Q: What surface does this minibinder cover on its target, the microcin J25-processing protein McjB C-terminal domain-containing protein from Actinomycetes?

Target: MSVPSVFRQRPRLPLHRRSLPLLAVGAAHLVGRLSPLRIRQILTACSRGARPATYAEAARARGDVVAVSVRCAGQGCLPRSIATALLCRARGTWPTWRTGTRMVPMVAHAWVEAEGRPVDDLPPTPGIPPLITIAPRTRS

Starting binder: SKFVKKAEAAAKSGNPDIIAIFFLSEKPKNKKEAKAAVKVFKKGKNKDAVKAMKEKAKEYGYDLKND

Modelled complex:
């Protein structure tokens, strides 16, 4: 299960500010339907040439994604994390994108980090070790 | 085997996001683990996951006989 946003109320975005987040959410849902290899390839390619996002930049991107997508506000951690990273990329940055699993109980989660910490509005993501990491790359 | 137990839990969840994260995150250590995971997803009748597991096994050089 993904960790839902603490915002139970979706922030209001004016129509002109919705377009880029909506495109990122749409792209993230399409990417999330691809094979795991293709997902990794696309996100790795997108991570090149971008500067690392600050926490504030990644948090704003995550907030915008949650504001325009009910699925990303709720249980859709995979599309939420991909959309957040893609939106950061469209704004010139890249957060560290991570996935991981944990047994007892079984938890699978996808998230972004910035400035060395998970981008969340609650305490850090519950003890899931990152197994795959796609960090910003300033050179190819 | 942790890999096979995680595959079982992912399959039992029925959640395609959890299954995708499992494939993104986990690597089979050997051909035996890959074969066991294929059987797990076949039992669940998840054709896409069976295909993804075989594809992942091939990535590591484990060419699995299909059944």
């Amino acid at each position: 299960m993904s960790v839902p946003s603490v915002f139970r109320q979706r922030p209001r975005l004016p129509l002109h500010r919705r377009s880029l987040p909506l495109l990122a959410v749409g792209a993230a849902h399409l990417v999330g339907r691809l094979s795991p290899l293709r997902i990794r390839q696309i996100l790795t390619a997108c991570s090149r040439g971008a500067r690392p996002a600050t926490y504030a930049e990644a948090a704003r991107a995550r907030g915008d994604v949650v504001a325009v997508s009910v699925r990303c506000a709720g249980q859709g951690c995979l599309p939420r994390s991909i959309a957040t990273a893609l939106l950061c990329r469209a704004r010139g940055t890249w957060p560290t994108w991570r996935t991981g699993t944990r047994m007892v109980p079984m938890v699978a989660h996808a998230w972004v980090e910035a400035e060395g910490r998970p981008v969340d509005d609650l305490p850090p993501t519950p003890g899931i070790p990152p197994l795959i990491t796609i960090a910003p790359r300033t050179r190819s | 085997s942790k890999f096979v137990k995680k595959a079982e839990a992912a399959a039992k969840s029925g959640n395609p996001d959890i299954i995708a994260i499992f494939f993104l995150s986990e690597k089979p250590k050997n051909k035996k683990e890959a074969k066991a995971a294929v059987k797990v997803f076949k039992k669940g009748k998840n054709k896409d996951a069976v295909k993804a597991m075989k594809e992942k096994a091939k990535e590591y050089g484990y060419d699995l006989k299909n059944d």

A: A largely hydrophobic patch of helices, strands and loops, dotted with polar groups. Every structure and outcome here is a computed prediction rather than a measurement.

Q: Ala20→Asn changes a residue in the binder's second helix that only grazes target Leu78. Which is predicted to bind more tightly, this variant or the start?

A: The variant, which becomes the running best. Asn20 hydrogen-bonds to the backbone of target Gly32, so its amide probably supplies an anchor that a methyl group cannot.

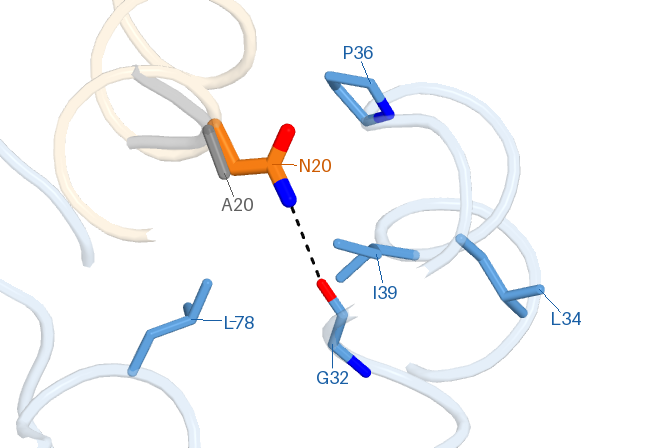
Ala20→Asn near target Gly32 and Leu78, with the old side chain gray, the new one orange and target residues blue. Each close-up shows one of several predicted models, with close polar atoms joined by dashes; only those that persist from model to model count as bonds in the text.

Q: In the same helix, Ile18 rests on target Ala108. Does Ile18→Met raise predicted binding?

A: It doesn't; it lowers it. Methionine reaches target Met106 and Val107 as well as Ala108, but ordering its flexible chain may cost more than those contacts return.

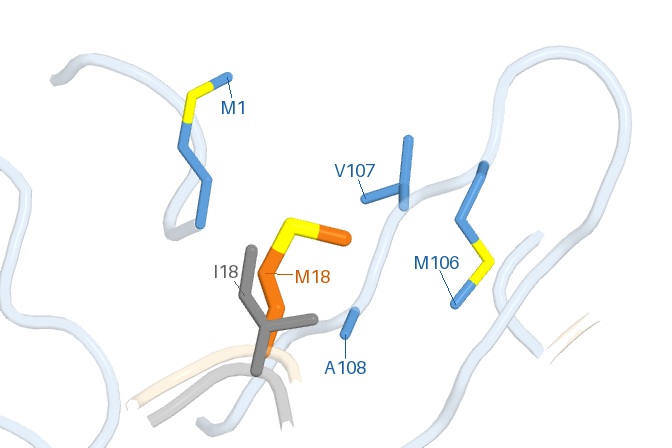
Ile18→Met beside target Met106, Val107 and Ala108.

Q: In the binder's first helix, Lys2 has no stable partner and Ala9 touches target Met106. Is Lys2→Asp with Ala9→Phe a predicted improvement?

A: Yes, and both edits carry forward. Asp2 meets target Met103, and Phe9 covers Met106 and Val107. Binder Lys5, Lys6 and Asn20 also gain packing against target Met103, Thr101 and Pro36, respectively. The ring plausibly buries more hydrophobic surface, though neither edit can be credited alone.

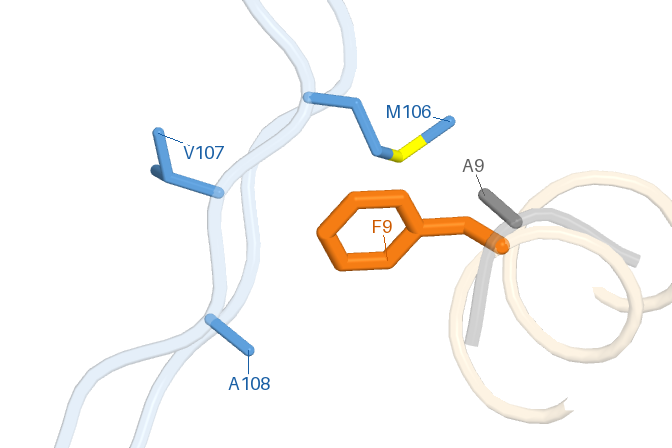
Ala9→Phe beside target Met106, Val107 and Ala108.

Q: Binder Glu26, in a loop, hydrogen-bonds to target Thr101 and lies against it. Would Glu26→Asn strengthen the grip?

A: No, the modelled grip weakens. Asn26 keeps the hydrogen bond but loses the packing, perhaps because it is shorter.

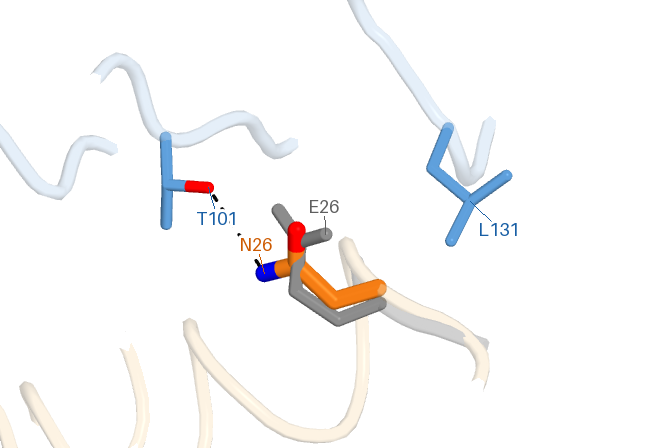
Glu26→Asn near target Thr101 and Leu131.

Q: Binder Leu24 nestles against target Pro36, Ile39, Trp97 and Thr99, while Ala52, in the fourth helix, brushes Pro36. Which should bind more tightly, Leu24→Val with Ala52→Leu or the running best?

A: The running best, by prediction. Val24 trades target Thr99 for Arg40, and Leu52 finds no lasting contact. Among other shifts, binder Ser25 loses its hydrogen bond to target Gly100. The second helix may sit differently, through either edit.

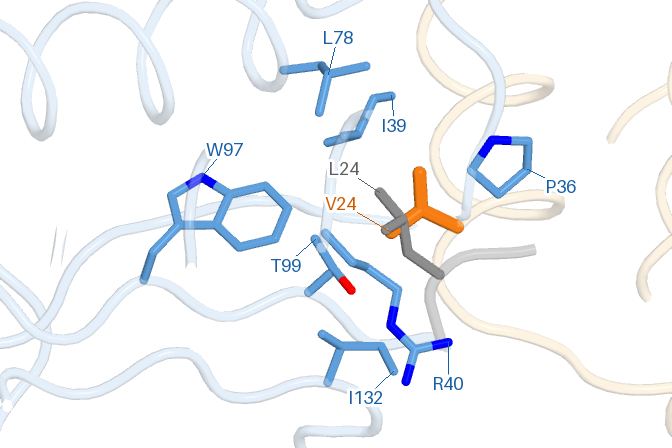
Leu24→Val among target Pro36, Ile39, Arg40, Trp97 and Thr99.

Q: Binder Lys5 touches target Met103, while Asn20 bonds to the backbone of target Gly32 and Leu34 and contacts Pro36 and Ile39. Does Lys5→Arg with Asn20→Asp raise binding?

A: No, predicted binding falls. Arg5 keeps its partner, but Asp20 merely leans on target Leu78. Aspartate cannot donate hydrogen bonds to backbone carbonyls, a likely cause, although the edits aren't separated.

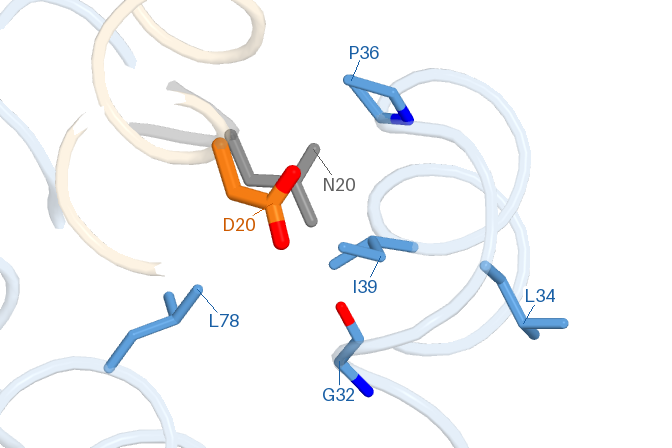
Asn20→Asp near target Gly32, Leu34 and Leu78.

Q: Binder Lys6 hydrogen-bonds to target Thr101 and lies along it, Met103 and Met106. Is Lys6→Leu an improvement?

A: No, it's predicted to be on par, so lysine stays. Leucine still touches Thr101 and Met103 but gives up the hydrogen bond and Met106, suggesting those add little or are compensated.

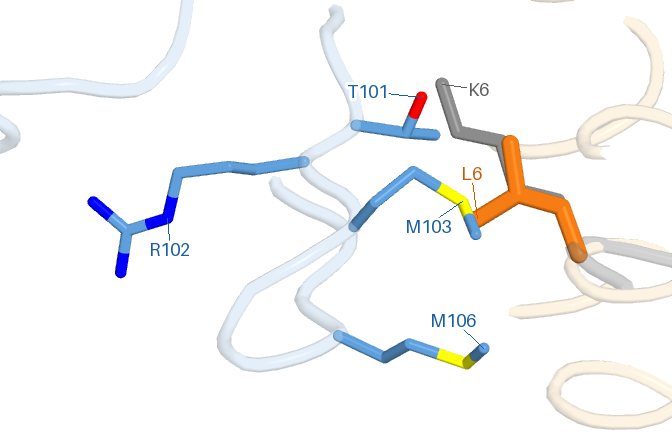
Lys6→Leu beside target Thr101, Met103 and Met106.

Q: Binder Asn15, in a loop, has no consistent target contact, and Phe23 sits on target Pro36. Would Asn15→Glu with Phe23→Leu strengthen the grip?

A: Yes, computed binding strengthens, and both join the running best. Glu15 still has no partner and Leu23 still sits on Pro36, so the contacts don't explain the gain.

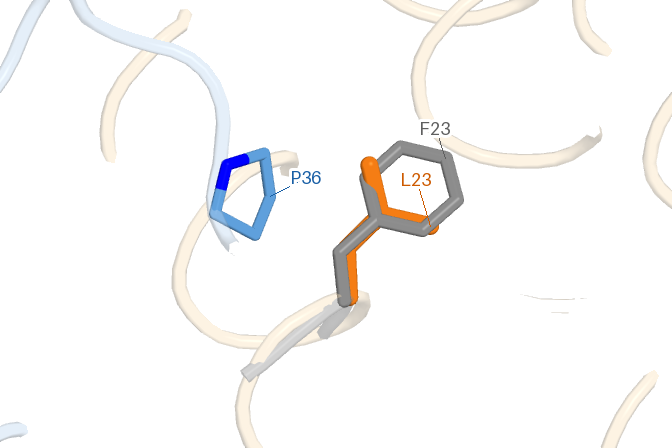
Phe23→Leu beside target Pro36.

Q: Binder Phe9 now touches target Met106, and Leu23 touches Pro36. Compare Phe9→Leu plus Leu23→Val with the running best: which binds more tightly?

A: The running best is expected to. Leu9 meets target Met103 and Met106, and Val23 keeps Pro36. However, binder Asn20 loses its bond to target Leu34, and Glu26 its packing on Thr101. One or both smaller side chains may let the binder shift.

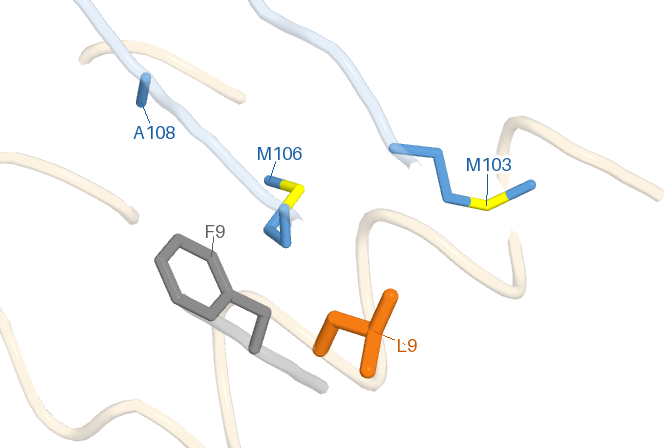
Phe9→Leu near target Met103 and Met106.

Q: With binder Phe9 on target Met106, and Leu24 on Pro36 and Ile39, does Phe9→Ala with Leu24→Ala raise binding?

A: It lowers predicted binding sharply, and no reliable bound arrangement emerges. Stripping hydrophobic bulk from both helices probably removes too much packing, though each edit's share is unknown.

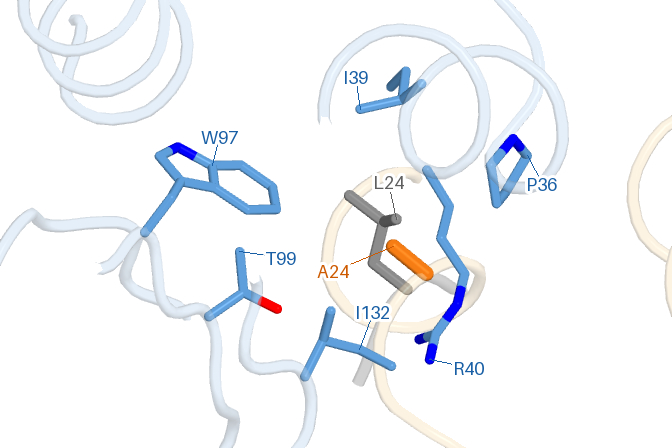
Leu24→Ala near target Pro36, Ile39 and Trp97.

Q: Ile21, in the binder's second helix, fits against target Leu78 and the strand residues Ala108, His109 and Ala110. Is Ile21→Val an improvement?

A: No, it's a predicted step backward. Valine, one carbon smaller, loses Ala110 and probably underfills the site. Binder Leu24 gains target Trp97, while binder Lys56 nears the similarly charged target Arg40.

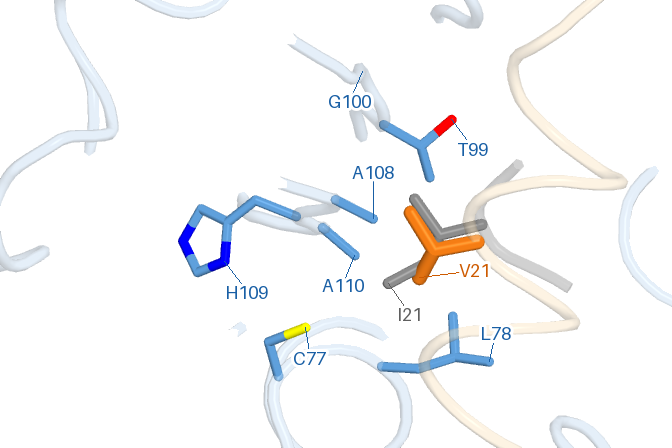
Ile21→Val among target Leu78, Ala108, His109 and Ala110.

Q: Binder Ser25 hydrogen-bonds to target Thr99 and the Gly100 backbone, tucked against Gly100 and Leu131. Would Ser25→His strengthen the grip?

A: No, the predicted grip is far weaker, and the binder can't be placed with confidence. A ring likely doesn't fit where the small hydroxyl side chain meets the strand.

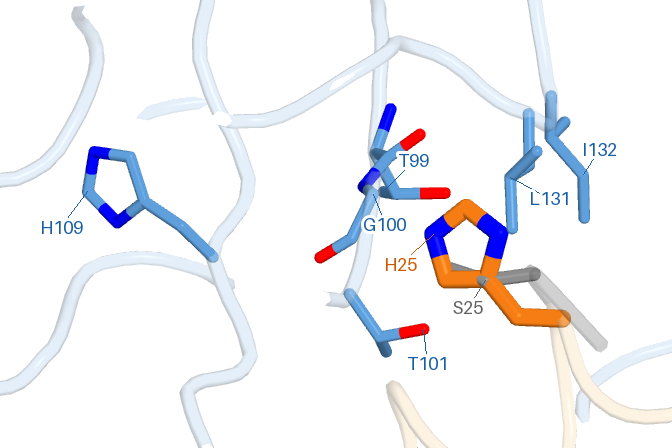
Ser25→His near target Thr99, Gly100 and Leu131.

Q: Ile21→Thr returns to the binder residue touching target Leu78, Ala108, His109 and Ala110. Which binds more tightly, this variant or the running best?

A: The running best, by a wide predicted margin. Thr21 picks up target Thr99 but loses Leu78 and Ala110, and binder Ile18 leaves Ala108. Threonine is about valine's size, so the larger drop suggests that polarity is costly here.

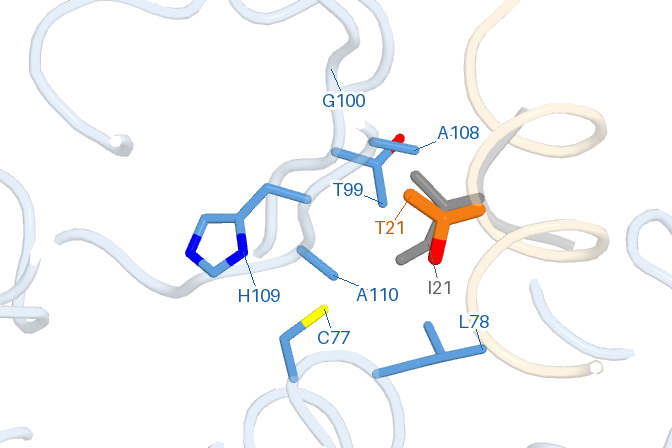
Ile21→Thr among target Leu78, Thr99, Ala108 and Ala110.

Q: Asp17, early in the binder's second helix, leans on target Leu78. Does Asp17→Gln raise binding?

A: It does in the prediction, and the edit is kept. Gln17 hydrogen-bonds to the backbone of target Gln75, Cys77 and Leu78 and lies against Gly76 and Leu78. The longer, neutral side chain can both donate and accept, which seems to suit this junction of loop and helix.

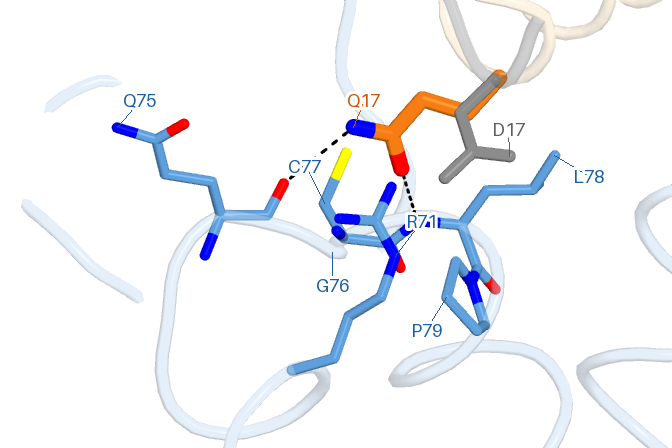
Asp17→Gln beside target Gln75, Gly76, Cys77 and Leu78.

Q: Binder Lys6 still bonds to target Thr101 and touches Met103 and Met106. Is Lys6→Leu an improvement on this new running best?

A: No, modelled binding is again level, and lysine remains. Leucine keeps only the packing on Thr101 and Met103, so the hydrogen bond again looks dispensable.

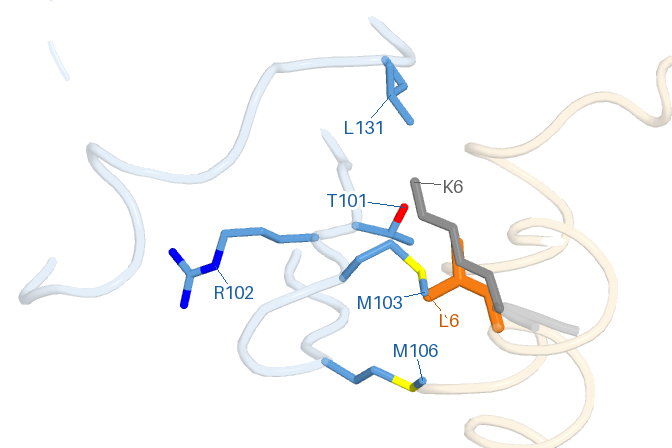
Lys6→Leu near target Thr101, Met103 and Met106.

Q: Binder Gln17 holds the target backbone at Gln75, Cys77 and Leu78. Would Gln17→Ser strengthen the grip?

A: No, it greatly weakens the expected grip. Ser17 only touches Leu78. Like aspartate, it is probably too short to make those hydrogen bonds.

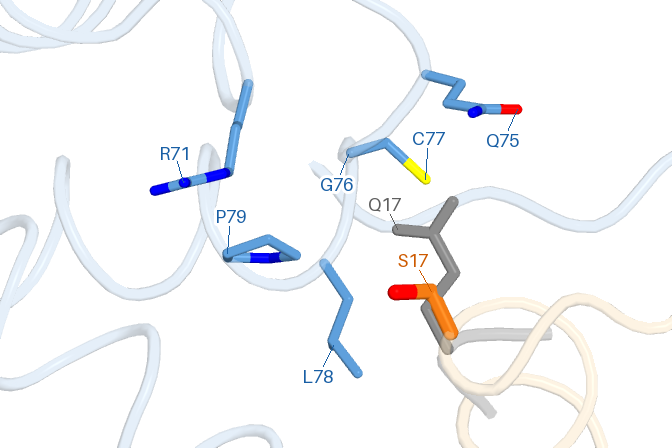
Gln17→Ser beside target Gln75, Cys77 and Leu78.

Q: Ile21→Tyr alters the binder's contact with target Leu78 and Ala108 through Ala110. Does the variant or the running best bind more tightly?

A: The running best is predicted to, by far. The variant has no trustworthy docked position, presumably because tyrosine overfills the site.

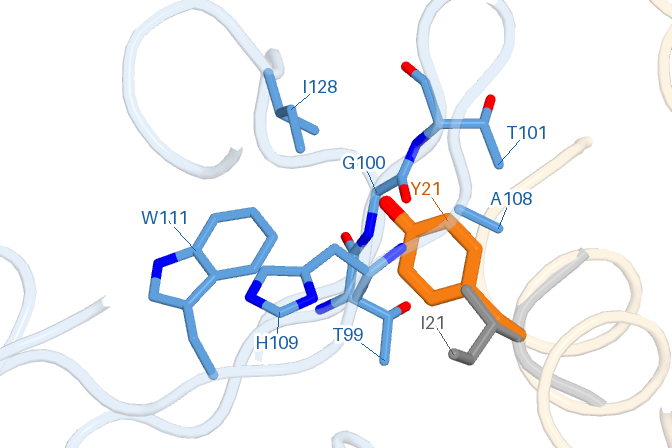
Ile21→Tyr laid onto the earlier design's pose, near target Thr99, Ala108 and His109.

Q: Which design is best overall?

A: The one carrying Lys2→Asp, Ala9→Phe, Asn15→Glu, Asp17→Gln, Ala20→Asn and Phe23→Leu. It is predicted to bind far better than the start, with a confidently modelled interface.

Its sequence: SDFVKKAEFAAKSGEPQIINIFLLSEKPKNKKEAKAAVKVFKKGKNKDAVKAMKEKAKEYGYDLKND

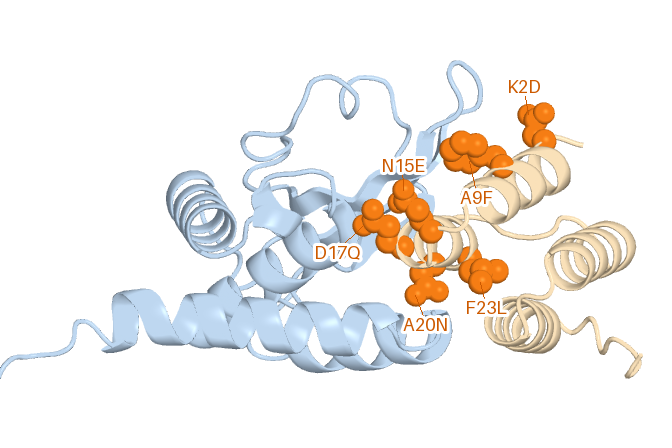
The final complex, with the target pale blue, the binder pale orange and side chains that differ from the start as orange spheres.

Q: What does this target want from a binder?

A: The predictions favor a second helix that pairs snug hydrophobic packing with hydrogen bonds to the target's backbone. Binder Gln17 and Asn20 provide the amides, Ile21 fills the site by target Leu78 and Ala110, and a small Ser25 meets target Thr99 and Gly100. On the binder, isoleucine is preferred to methionine at 18, and glutamate to asparagine at 26.

Paired edits suggest, less firmly, keeping binder Phe9 on target Met106, and Leu23 and Leu24 on target Pro36. Binder position 6 takes lysine or leucine. The predictions disfavor short side chains at 17, smaller, polar or much larger ones at 21, bulk at 25, and probably aspartate at 20 or trimming at 9 and 24.